Scientist: The target is Cas2, a CRISPR-associated endoribonuclease from Thermodesulfobacteriota. Its site combines a helical surface with neighboring strands and loops.

The target sequence is: MKEMVVVAFDVRDNRRLYRVARELGNFGVRVQKSIFECHLDQDQLAELQKRLAGWIDAGQDQVRYYFLCARDVDMISIDGVGKVTFDQEYTML

The starting binder, a nanobody, is: QVQLQESGGGLVQAGGSLRLSCAASGSIRLVLNMGWYRQAPGKQRELVAAISLTGYIYYANSVKGRFTISRDNAANTVYLQMNSLKPEDTAVYYCNVFAEISPLNLRSYWGQGTQVTVSS

Here is the predicted structure of the unmutated complex.
Amino acid sequence: MKEMVVVAFDVRDNRRLYRVARELGNFGVRVQKSIFECHLDQDQLAELQKRLAGWIDAGQDQVRYYFLCARDVDMISIDGVGKVTFDQEYTML
Amino acid sequence: QVQLQESGGGLVQAGGSLRLSCAASGSIRLVLNMGWYRQAPGKQRELVAAISLTGYIYYANSVKGRFTISRDNAANTVYLQMNSLKPEDTAVYYCNVFAEISPLNLRSYWGQGTQVTVSS
Repeated sequence: MKEMVVVAFDVRDNRRLYRVARELGNFGVRVQKSIFECHLDQDQLAELQKRLAGWIDAGQDQVRYYFLCARDVDMISIDGVGKVTFDQEYTML
Repeated sequence: QVQLQESGGGLVQAGGSLRLSCAASGSIRLVLNMGWYRQAPGKQRELVAAISLTGYIYYANSVKGRFTISRDNAANTVYLQMNSLKPEDTAVYYCNVFAEISPLNLRSYWGQGTQVTVSS
């Protein structure tokens, strides 16, 4: 069974940030600059966490995993989903 | 410098089918994730379906068994085959593409939207 995992990250180095965002792109959809929504079973979640742990610096970086059941997902509310906010830029150098 | 060309929307009777396409062009090194969102008037935007380069696929529960997402990696194009359409599927459908456009430069792009209207 797959559940939604919202992954928010704060990564302090551009090369590590690139790797984190690239891995997350394999598992989910970027919904904001530093937030992905991933729909994962337990095996996929374990693989994601393993890969991200390999790229982050535990002393400087943070990755947060928020686990949402189906009821929680139904209750997600979005303001400002805008005609003008669809083209988000996320640059890593 | 990346353009998304959406097509395939329109008006269809309930029970009918439509096929949406979204082609990404421009300065793209690699497309990682592609997908479709939709938004009906007075409702929140929802993720309908997504497909990653590595083969991960997601469908919203409301469309499972009726919609099929696929991608053509050579053409950087994502498709949504929508069968057994219902009036509740009426919405503007938006293509989303997550891509590397230059070294270490990852960006997300949204299409302008295509209207799908399902009459009862």

Colleague: Numbering runs sequentially along each chain, without an antibody scheme. Nothing here is made or measured; all structures and binding effects are predictions. Each mutant is compared with the template, the best design so far.

Scientist: What happens with p.Ser52Asp in CDR2, plus p.Ser108Arg and p.Tyr109Lys in CDR3?

Colleague: Predicted affinity decreases, and the mutant has no reliable pose. In the template, Ser52 hydrogen-bonds to the backbone of target Asn26, while Ser108 and Tyr109 hardly engage. Aspartate may lose that bond, since it cannot donate one from its side chain, but the three effects are inseparable.

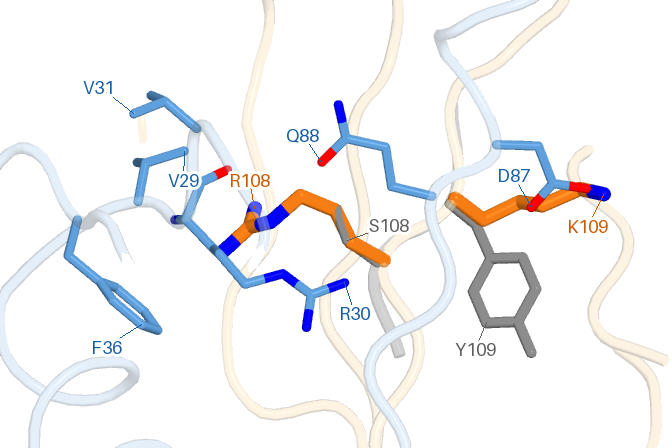
Binder p.Ser108Arg and p.Tyr109Lys are overlaid on the template pose near target Arg30, Asp87 and Gln88, with old side chains gray, new ones orange and target residues blue. Each close-up shows one of several predicted models, with close polar atoms joined by dashes; the text follows the consensus of the predictions, so the two can differ.

Scientist: And p.Leu30Met in CDR1, with p.Tyr56Phe in CDR2 and p.Ser108His?

Colleague: They are predicted to impair binding, leaving the placement uncertain. Leu30 and Ser108 only graze the target, whereas Tyr56 rests against target Phe27, His39 and Gln44. Phenylalanine keeps the ring without its hydroxyl, though any of the changes could be responsible.

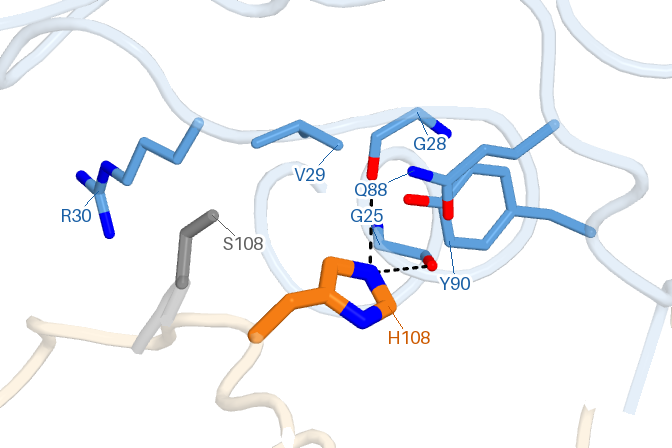
Binder p.Ser108His is shown with target Arg30, Gln88 and Tyr90.

Scientist: How about p.Asn33Leu, p.Tyr58Asp and p.Leu106Ile, one in each CDR?

Colleague: Predicted affinity decreases, with no dependable complex. Asn33 hydrogen-bonds to the backbone of target Gly25 and Gly28, which leucine's side chain cannot do. The mutant also removes Tyr58's ring from target His39 and reshapes Leu106, which lies against the target helix at Tyr18, Ala21 and Arg22.

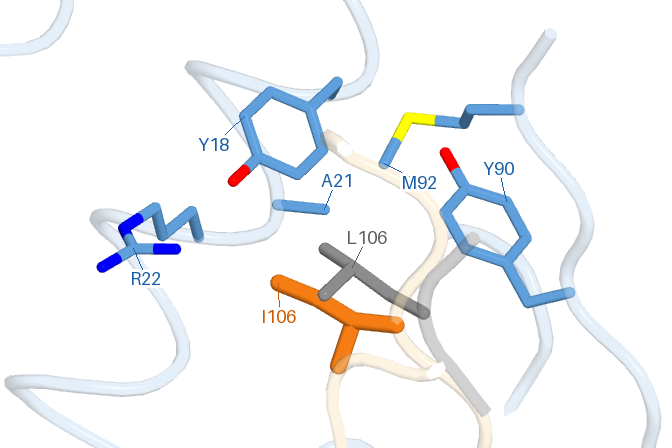
Binder p.Leu106Ile is overlaid on the template pose beside target Tyr18, Ala21 and Arg22.

Scientist: What about p.Tyr56Ser, together with p.Phe98Asn and p.Glu100Ile in CDR3?

Colleague: The trio is predicted to impair binding, and no pose is trustworthy. Phe98 covers target Ala21, Gly25, Arg30 and Phe36; Glu100 hydrogen-bonds to target Tyr18 and forms a salt bridge with Arg22. Removing two rings and that charge together probably strips away too much.

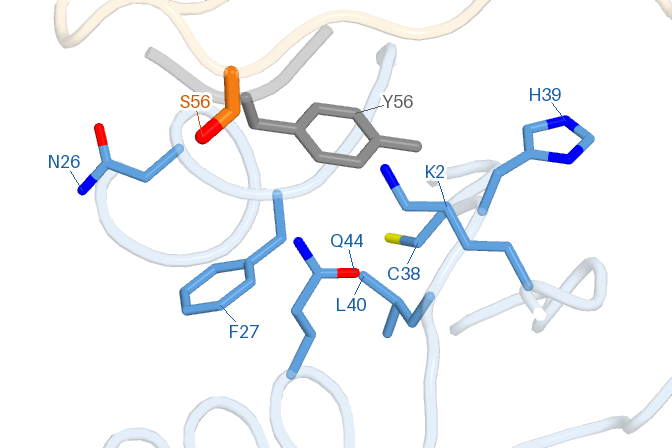
Binder p.Tyr56Ser is overlaid on the template pose near target Phe27, His39 and Gln44.

Scientist: Suppose we take p.Asn33Ser, p.Ala50Thr in CDR2 and p.Asn105Ser in CDR3?

Colleague: Predicted affinity decreases, and the binder's position becomes unclear. Serine may be too short for Asn33's hydrogen bonds, and threonine may crowd target Val29, which Ala50 touches. Asn105 merely brushes the target. No single cause stands out.

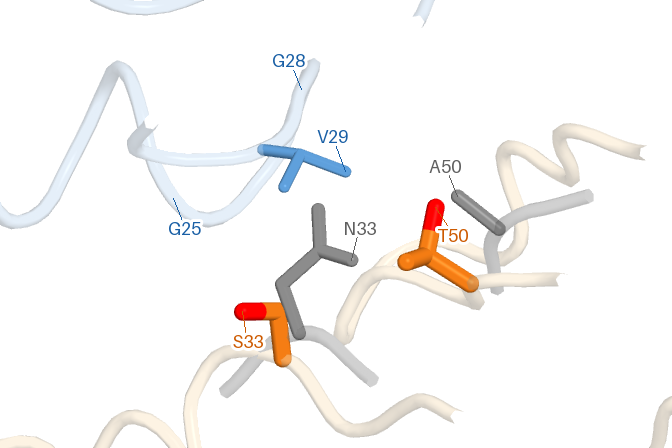
Binder p.Asn33Ser and p.Ala50Thr appear with target Gly25, Gly28 and Val29.

Scientist: What does p.Arg107Tyr in CDR3 do?

Colleague: It is predicted to impair binding. Arg107 lies against target Glu89, so losing a positive charge beside that acid may matter in this template. The mutant gives no credible pose to check that against.

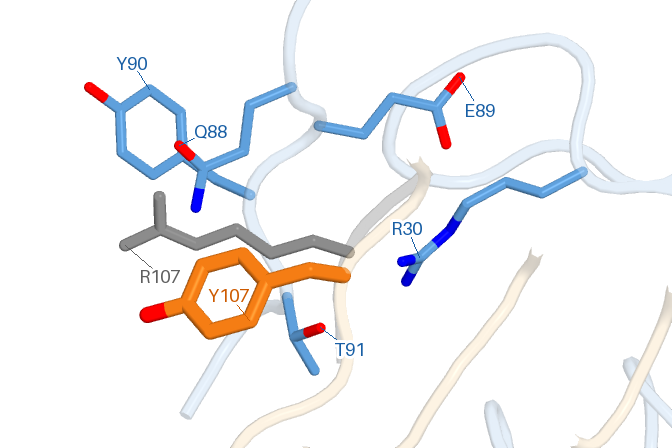
Binder p.Arg107Tyr is shown among target Gln88, Glu89, Tyr90 and Thr91.

Scientist: And p.Asn33Tyr in CDR1?

Colleague: Predicted affinity increases greatly, and this mutant becomes the template. Asparagine's hydrogen bonds to target Gly25 and Gly28 give way to a tyrosine that rests on Gly25 and Val29 and hydrogen-bonds to the backbone of Arg30. Glycine leaves the target's main chain exposed, so a flat ring with a polar tip plausibly covers that surface while still providing a bond.

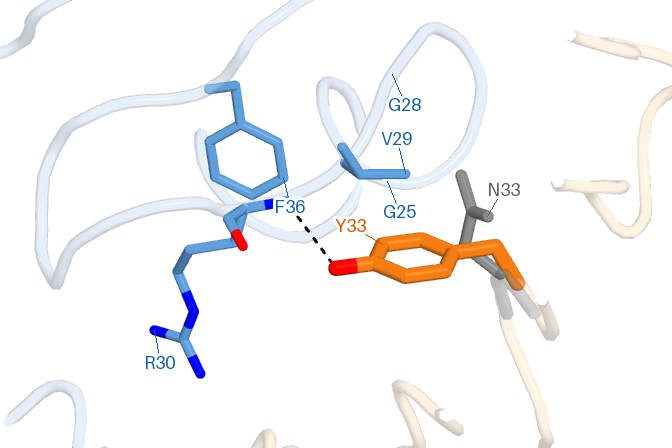
Binder p.Asn33Tyr is shown with target Gly25, Gly28, Val29 and Arg30.

Scientist: What comes of p.Tyr56Trp, p.Ser108Gly and p.Tyr109Phe?

Colleague: Together they are predicted to improve binding, and all three enter the template. Tyr56 sits on target Phe27 and Gly28 by this stage; tryptophan also reaches Val29 and hydrogen-bonds to the backbone at Phe27 and His39. Its broader ring and indole NH seem well suited there. Gly108 gives up serine's packing against target Tyr90, and position 109 still just grazes target Gln88. Tryptophan is a plausible contributor, but its effect is not isolated.

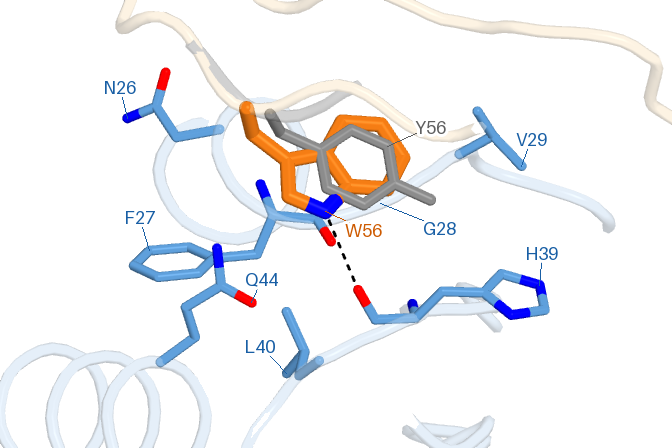
Binder p.Tyr56Trp is shown with target Phe27, Gly28, Val29 and His39.

Scientist: How does p.Tyr58Asn fare?

Colleague: Predicted affinity decreases. Asparagine still meets target His39, as tyrosine does, but a small amide probably covers the histidine less well than an aromatic ring.

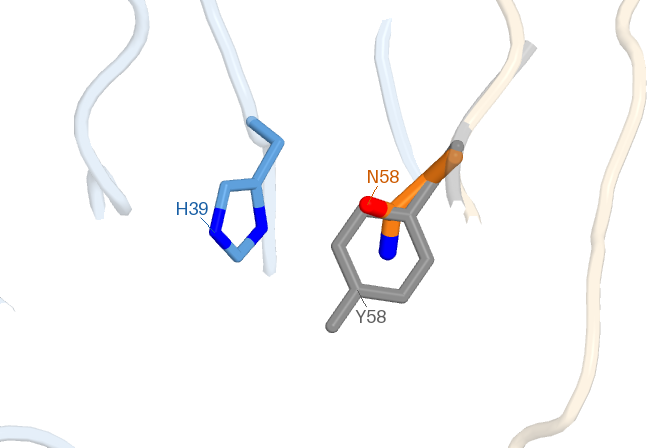
Binder p.Tyr58Asn is shown beside target His39.

Scientist: What about p.Tyr58Gly, p.Asn105Leu and p.Leu106Pro?

Colleague: Predicted affinity decreases sharply, with no convincing pose. Glycine removes the side chain facing target His39, while Asn105 has little contact to lose. In this template, Leu106 both lies on the target helix and makes a main-chain hydrogen bond with target Met92. Proline lacks a backbone NH and restricts the loop, so it could disturb both roles.

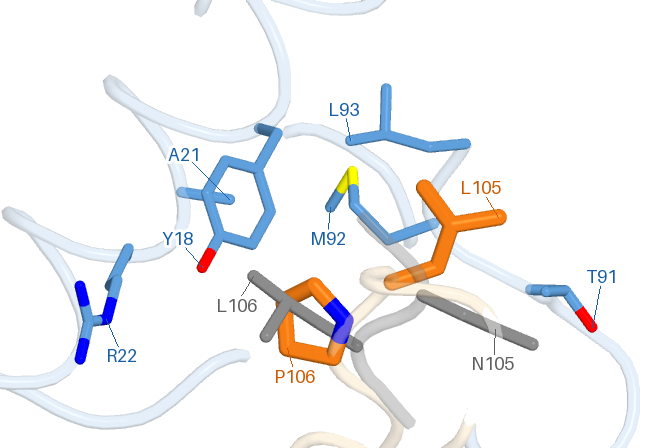
Binder p.Leu106Pro and p.Asn105Leu are overlaid on the template pose near target Tyr18, Arg22 and Met92.

Scientist: And p.Tyr58Val?

Colleague: Valine is predicted to impair binding. It still touches target His39, but elsewhere framework Leu47 loses target Val29, and Arg107 loses target Thr91, its partner in this template. With both a polar and a nonpolar replacement falling short, tyrosine's size or ring shape seems to matter.

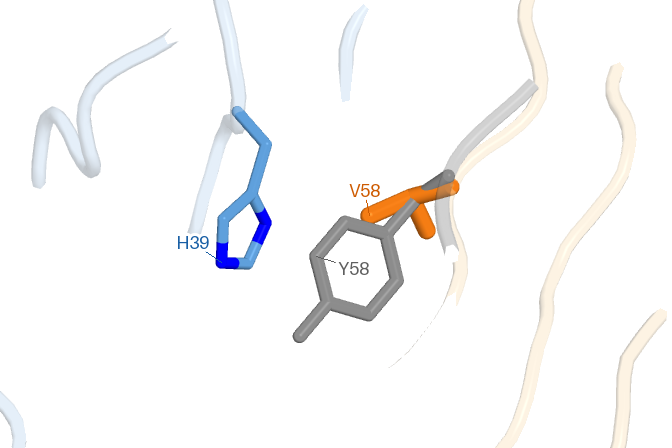
Binder p.Tyr58Val is shown beside target His39.

Scientist: What happens with p.Ile57Val in CDR2, p.Tyr58Phe and p.Leu106Tyr?

Colleague: A large decrease in affinity is predicted, and the pose is unresolved. Ile57 hydrogen-bonds to target Lys2 through its backbone, which valine could retain, and phenylalanine keeps a ring for target His39. Tyrosine may be too bulky for Leu106's place on the target helix, but that is only an inference.

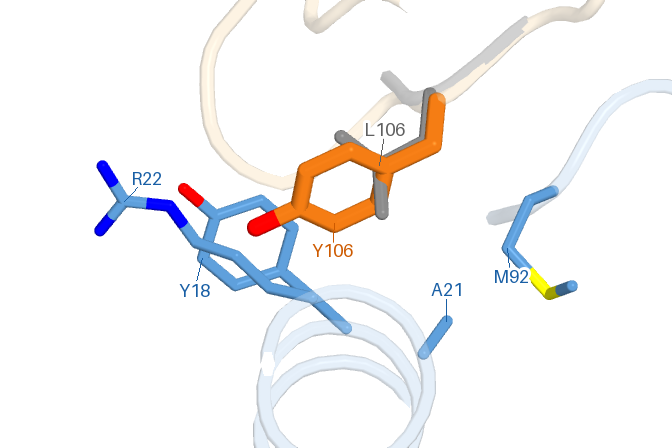
Binder p.Leu106Tyr is overlaid on the template pose beside target Tyr18, Ala21, Arg22 and Met92.

Scientist: What does p.Phe109Glu do?

Colleague: Predicted affinity decreases steeply. Phenylalanine only skims target Gln88, glutamate only skims target Asp87, and Arg107 loses target Thr91. Such light contacts don't explain the size of the effect. Repulsion between the acids is possible, as is losing a ring that supports CDR3.

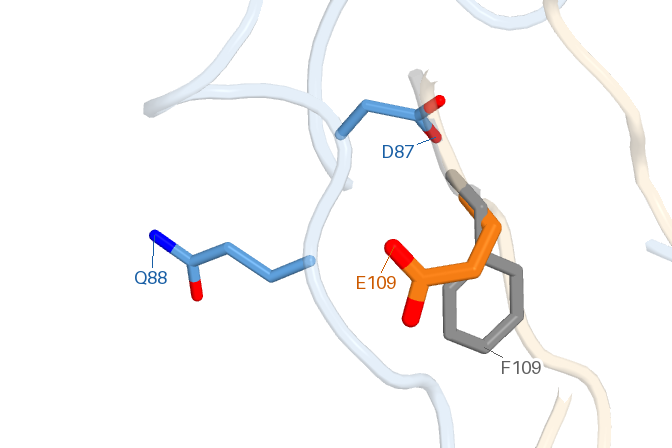
Binder p.Phe109Glu is shown near target Asp87 and Gln88.

Scientist: How does p.Arg107Tyr behave in the present template?

Colleague: Predicted affinity is essentially unchanged, so the template keeps arginine. Arg107 packs and hydrogen-bonds with target Thr91, whereas tyrosine just brushes target Arg30. The same mutation is predicted to impair binding in the starting design, so its effect depends on context; perhaps the remodeled interface relies less on this position.

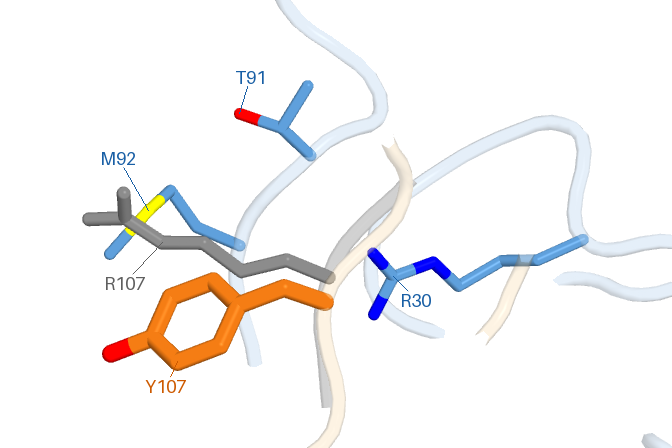
Binder p.Arg107Tyr is shown with target Arg30, Thr91 and Met92.

Scientist: What about p.Tyr33Leu, p.Trp56Tyr and p.Tyr58Asp?

Colleague: These are predicted to impair binding severely, with no reliable placement. Leucine cannot supply Tyr33's hydrogen bond to target Arg30, tyrosine lacks the indole that Trp56 lays over target Phe27 to Val29, and aspartate removes the ring beside target His39. Their individual costs are unknown.

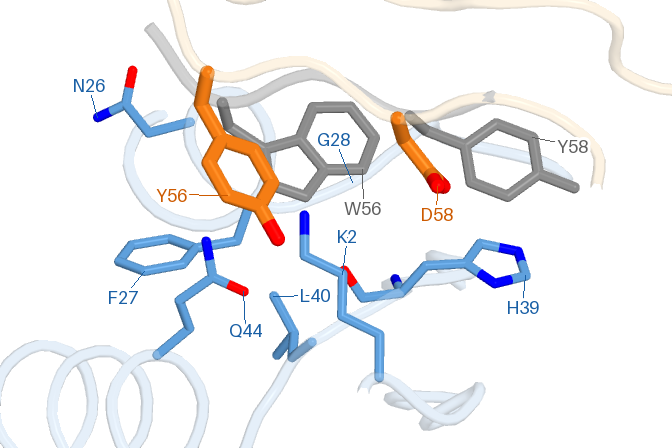
Binder p.Trp56Tyr and p.Tyr58Asp are overlaid on the template pose near target Phe27, Gly28 and His39.

Scientist: And p.Leu104Gly in CDR3?

Colleague: Predicted affinity stays about level, and the template stands. Leucine's packing on target Arg15 and Tyr18 disappears, but Gly104 makes a main-chain hydrogen bond with target Met92. Phe98 and Leu106 gain contact with target Tyr90, Leu106 adding a backbone bond, while Phe98 loses target Arg30 and Arg107 loses target Thr91. A more flexible loop may be trading one set of contacts for another.

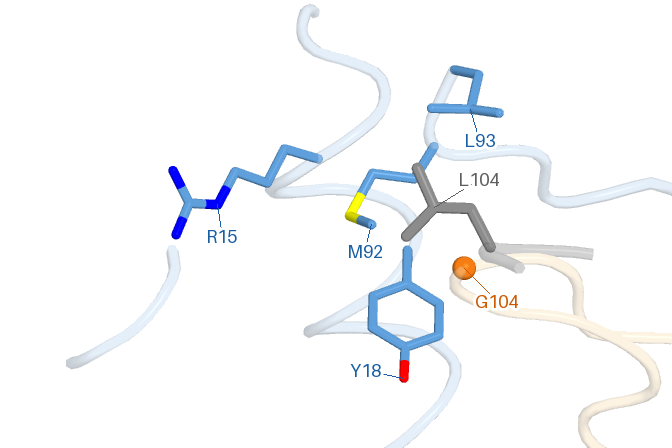
Binder p.Leu104Gly is shown with target Arg15, Tyr18 and Met92.

Scientist: What does p.Ile57Val do alone?

Colleague: Binding is predicted to change little, so isoleucine stays. The backbone bond to target Lys2 survives, although Leu104 loses target Arg15 and Arg107 loses target Thr91. This suggests that the earlier triple mutant's large loss involves p.Tyr58Phe, p.Leu106Tyr or both.

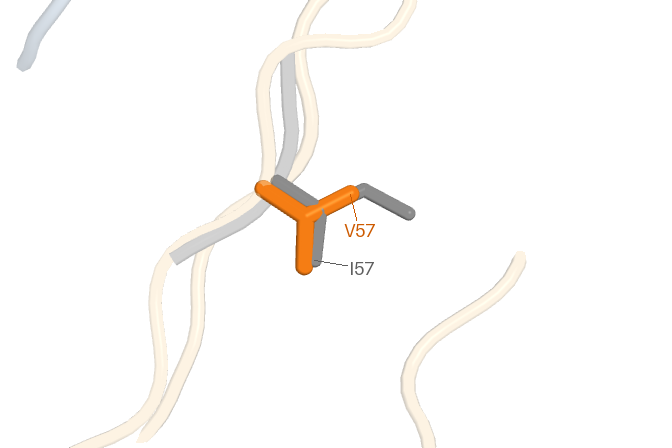
Binder p.Ile57Val is shown with no target residue close enough to draw.

Scientist: How about p.Leu30Glu, p.Trp56Phe and p.Leu106Asp?

Colleague: Predicted affinity decreases greatly, and no dependable pose emerges. Leu30 only grazes target Arg22. Phenylalanine lacks Trp56's hydrogen-bond donor, and aspartate puts a charge where Leu106 covers target Tyr18 and Ala21. Either could be costly, but the mutant doesn't separate them.

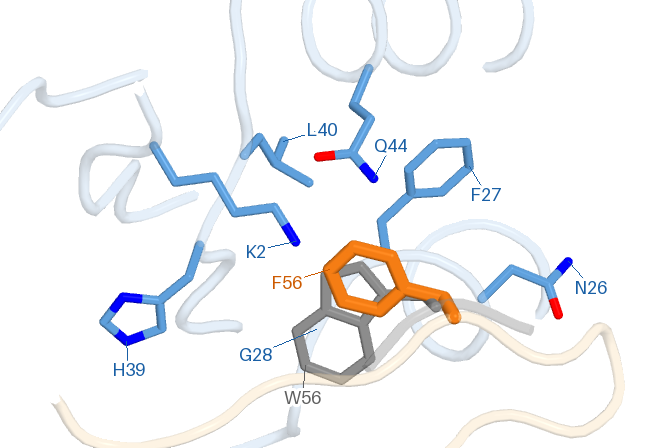
Binder p.Trp56Phe is overlaid on the template pose near target Phe27, Gly28 and His39.

Scientist: Which design is best overall?

Colleague: The template carrying p.Asn33Tyr, p.Tyr56Trp, p.Ser108Gly and p.Tyr109Phe. Its interface is modeled with confidence, and its predicted affinity increases greatly over the start.

Its sequence is: QVQLQESGGGLVQAGGSLRLSCAASGSIRLVLYMGWYRQAPGKQRELVAAISLTGWIYYANSVKGRFTISRDNAANTVYLQMNSLKPEDTAVYYCNVFAEISPLNLRGFWGQGTQVTVSS

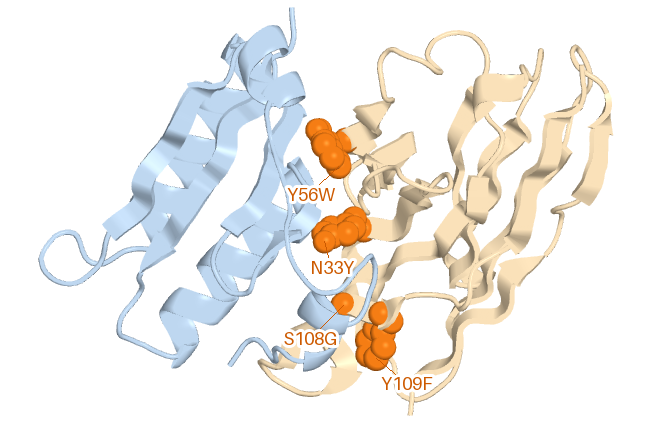
The final complex shows the target in pale blue, the binder in pale orange and side chains that differ from the start as orange spheres.

Scientist: So what does this target want from a binder?

Colleague: The predictions favor aromatic side chains that cover target Gly25 to Arg30 and hydrogen-bond to its backbone. Tyr33 has the clearest support; Trp56 fits the pattern, though it arrives with other mutations. Beside target His39, binder position 58 prefers tyrosine to asparagine or valine.

The best model also keeps Ser52 against target Asn26, Phe98 against target Gly25, Arg30 and Phe36, and Glu100 and Leu106 on the helix around target Tyr18. These binder residues change only in combinations, so their individual importance is less certain.

In the final template, the predictions tolerate valine at 57, glycine at 104 or tyrosine at 107, without gain. They disfavor glutamate at 109, shrinking Tyr58, and combinations that remove the interface's aromatic rings or replace Leu106.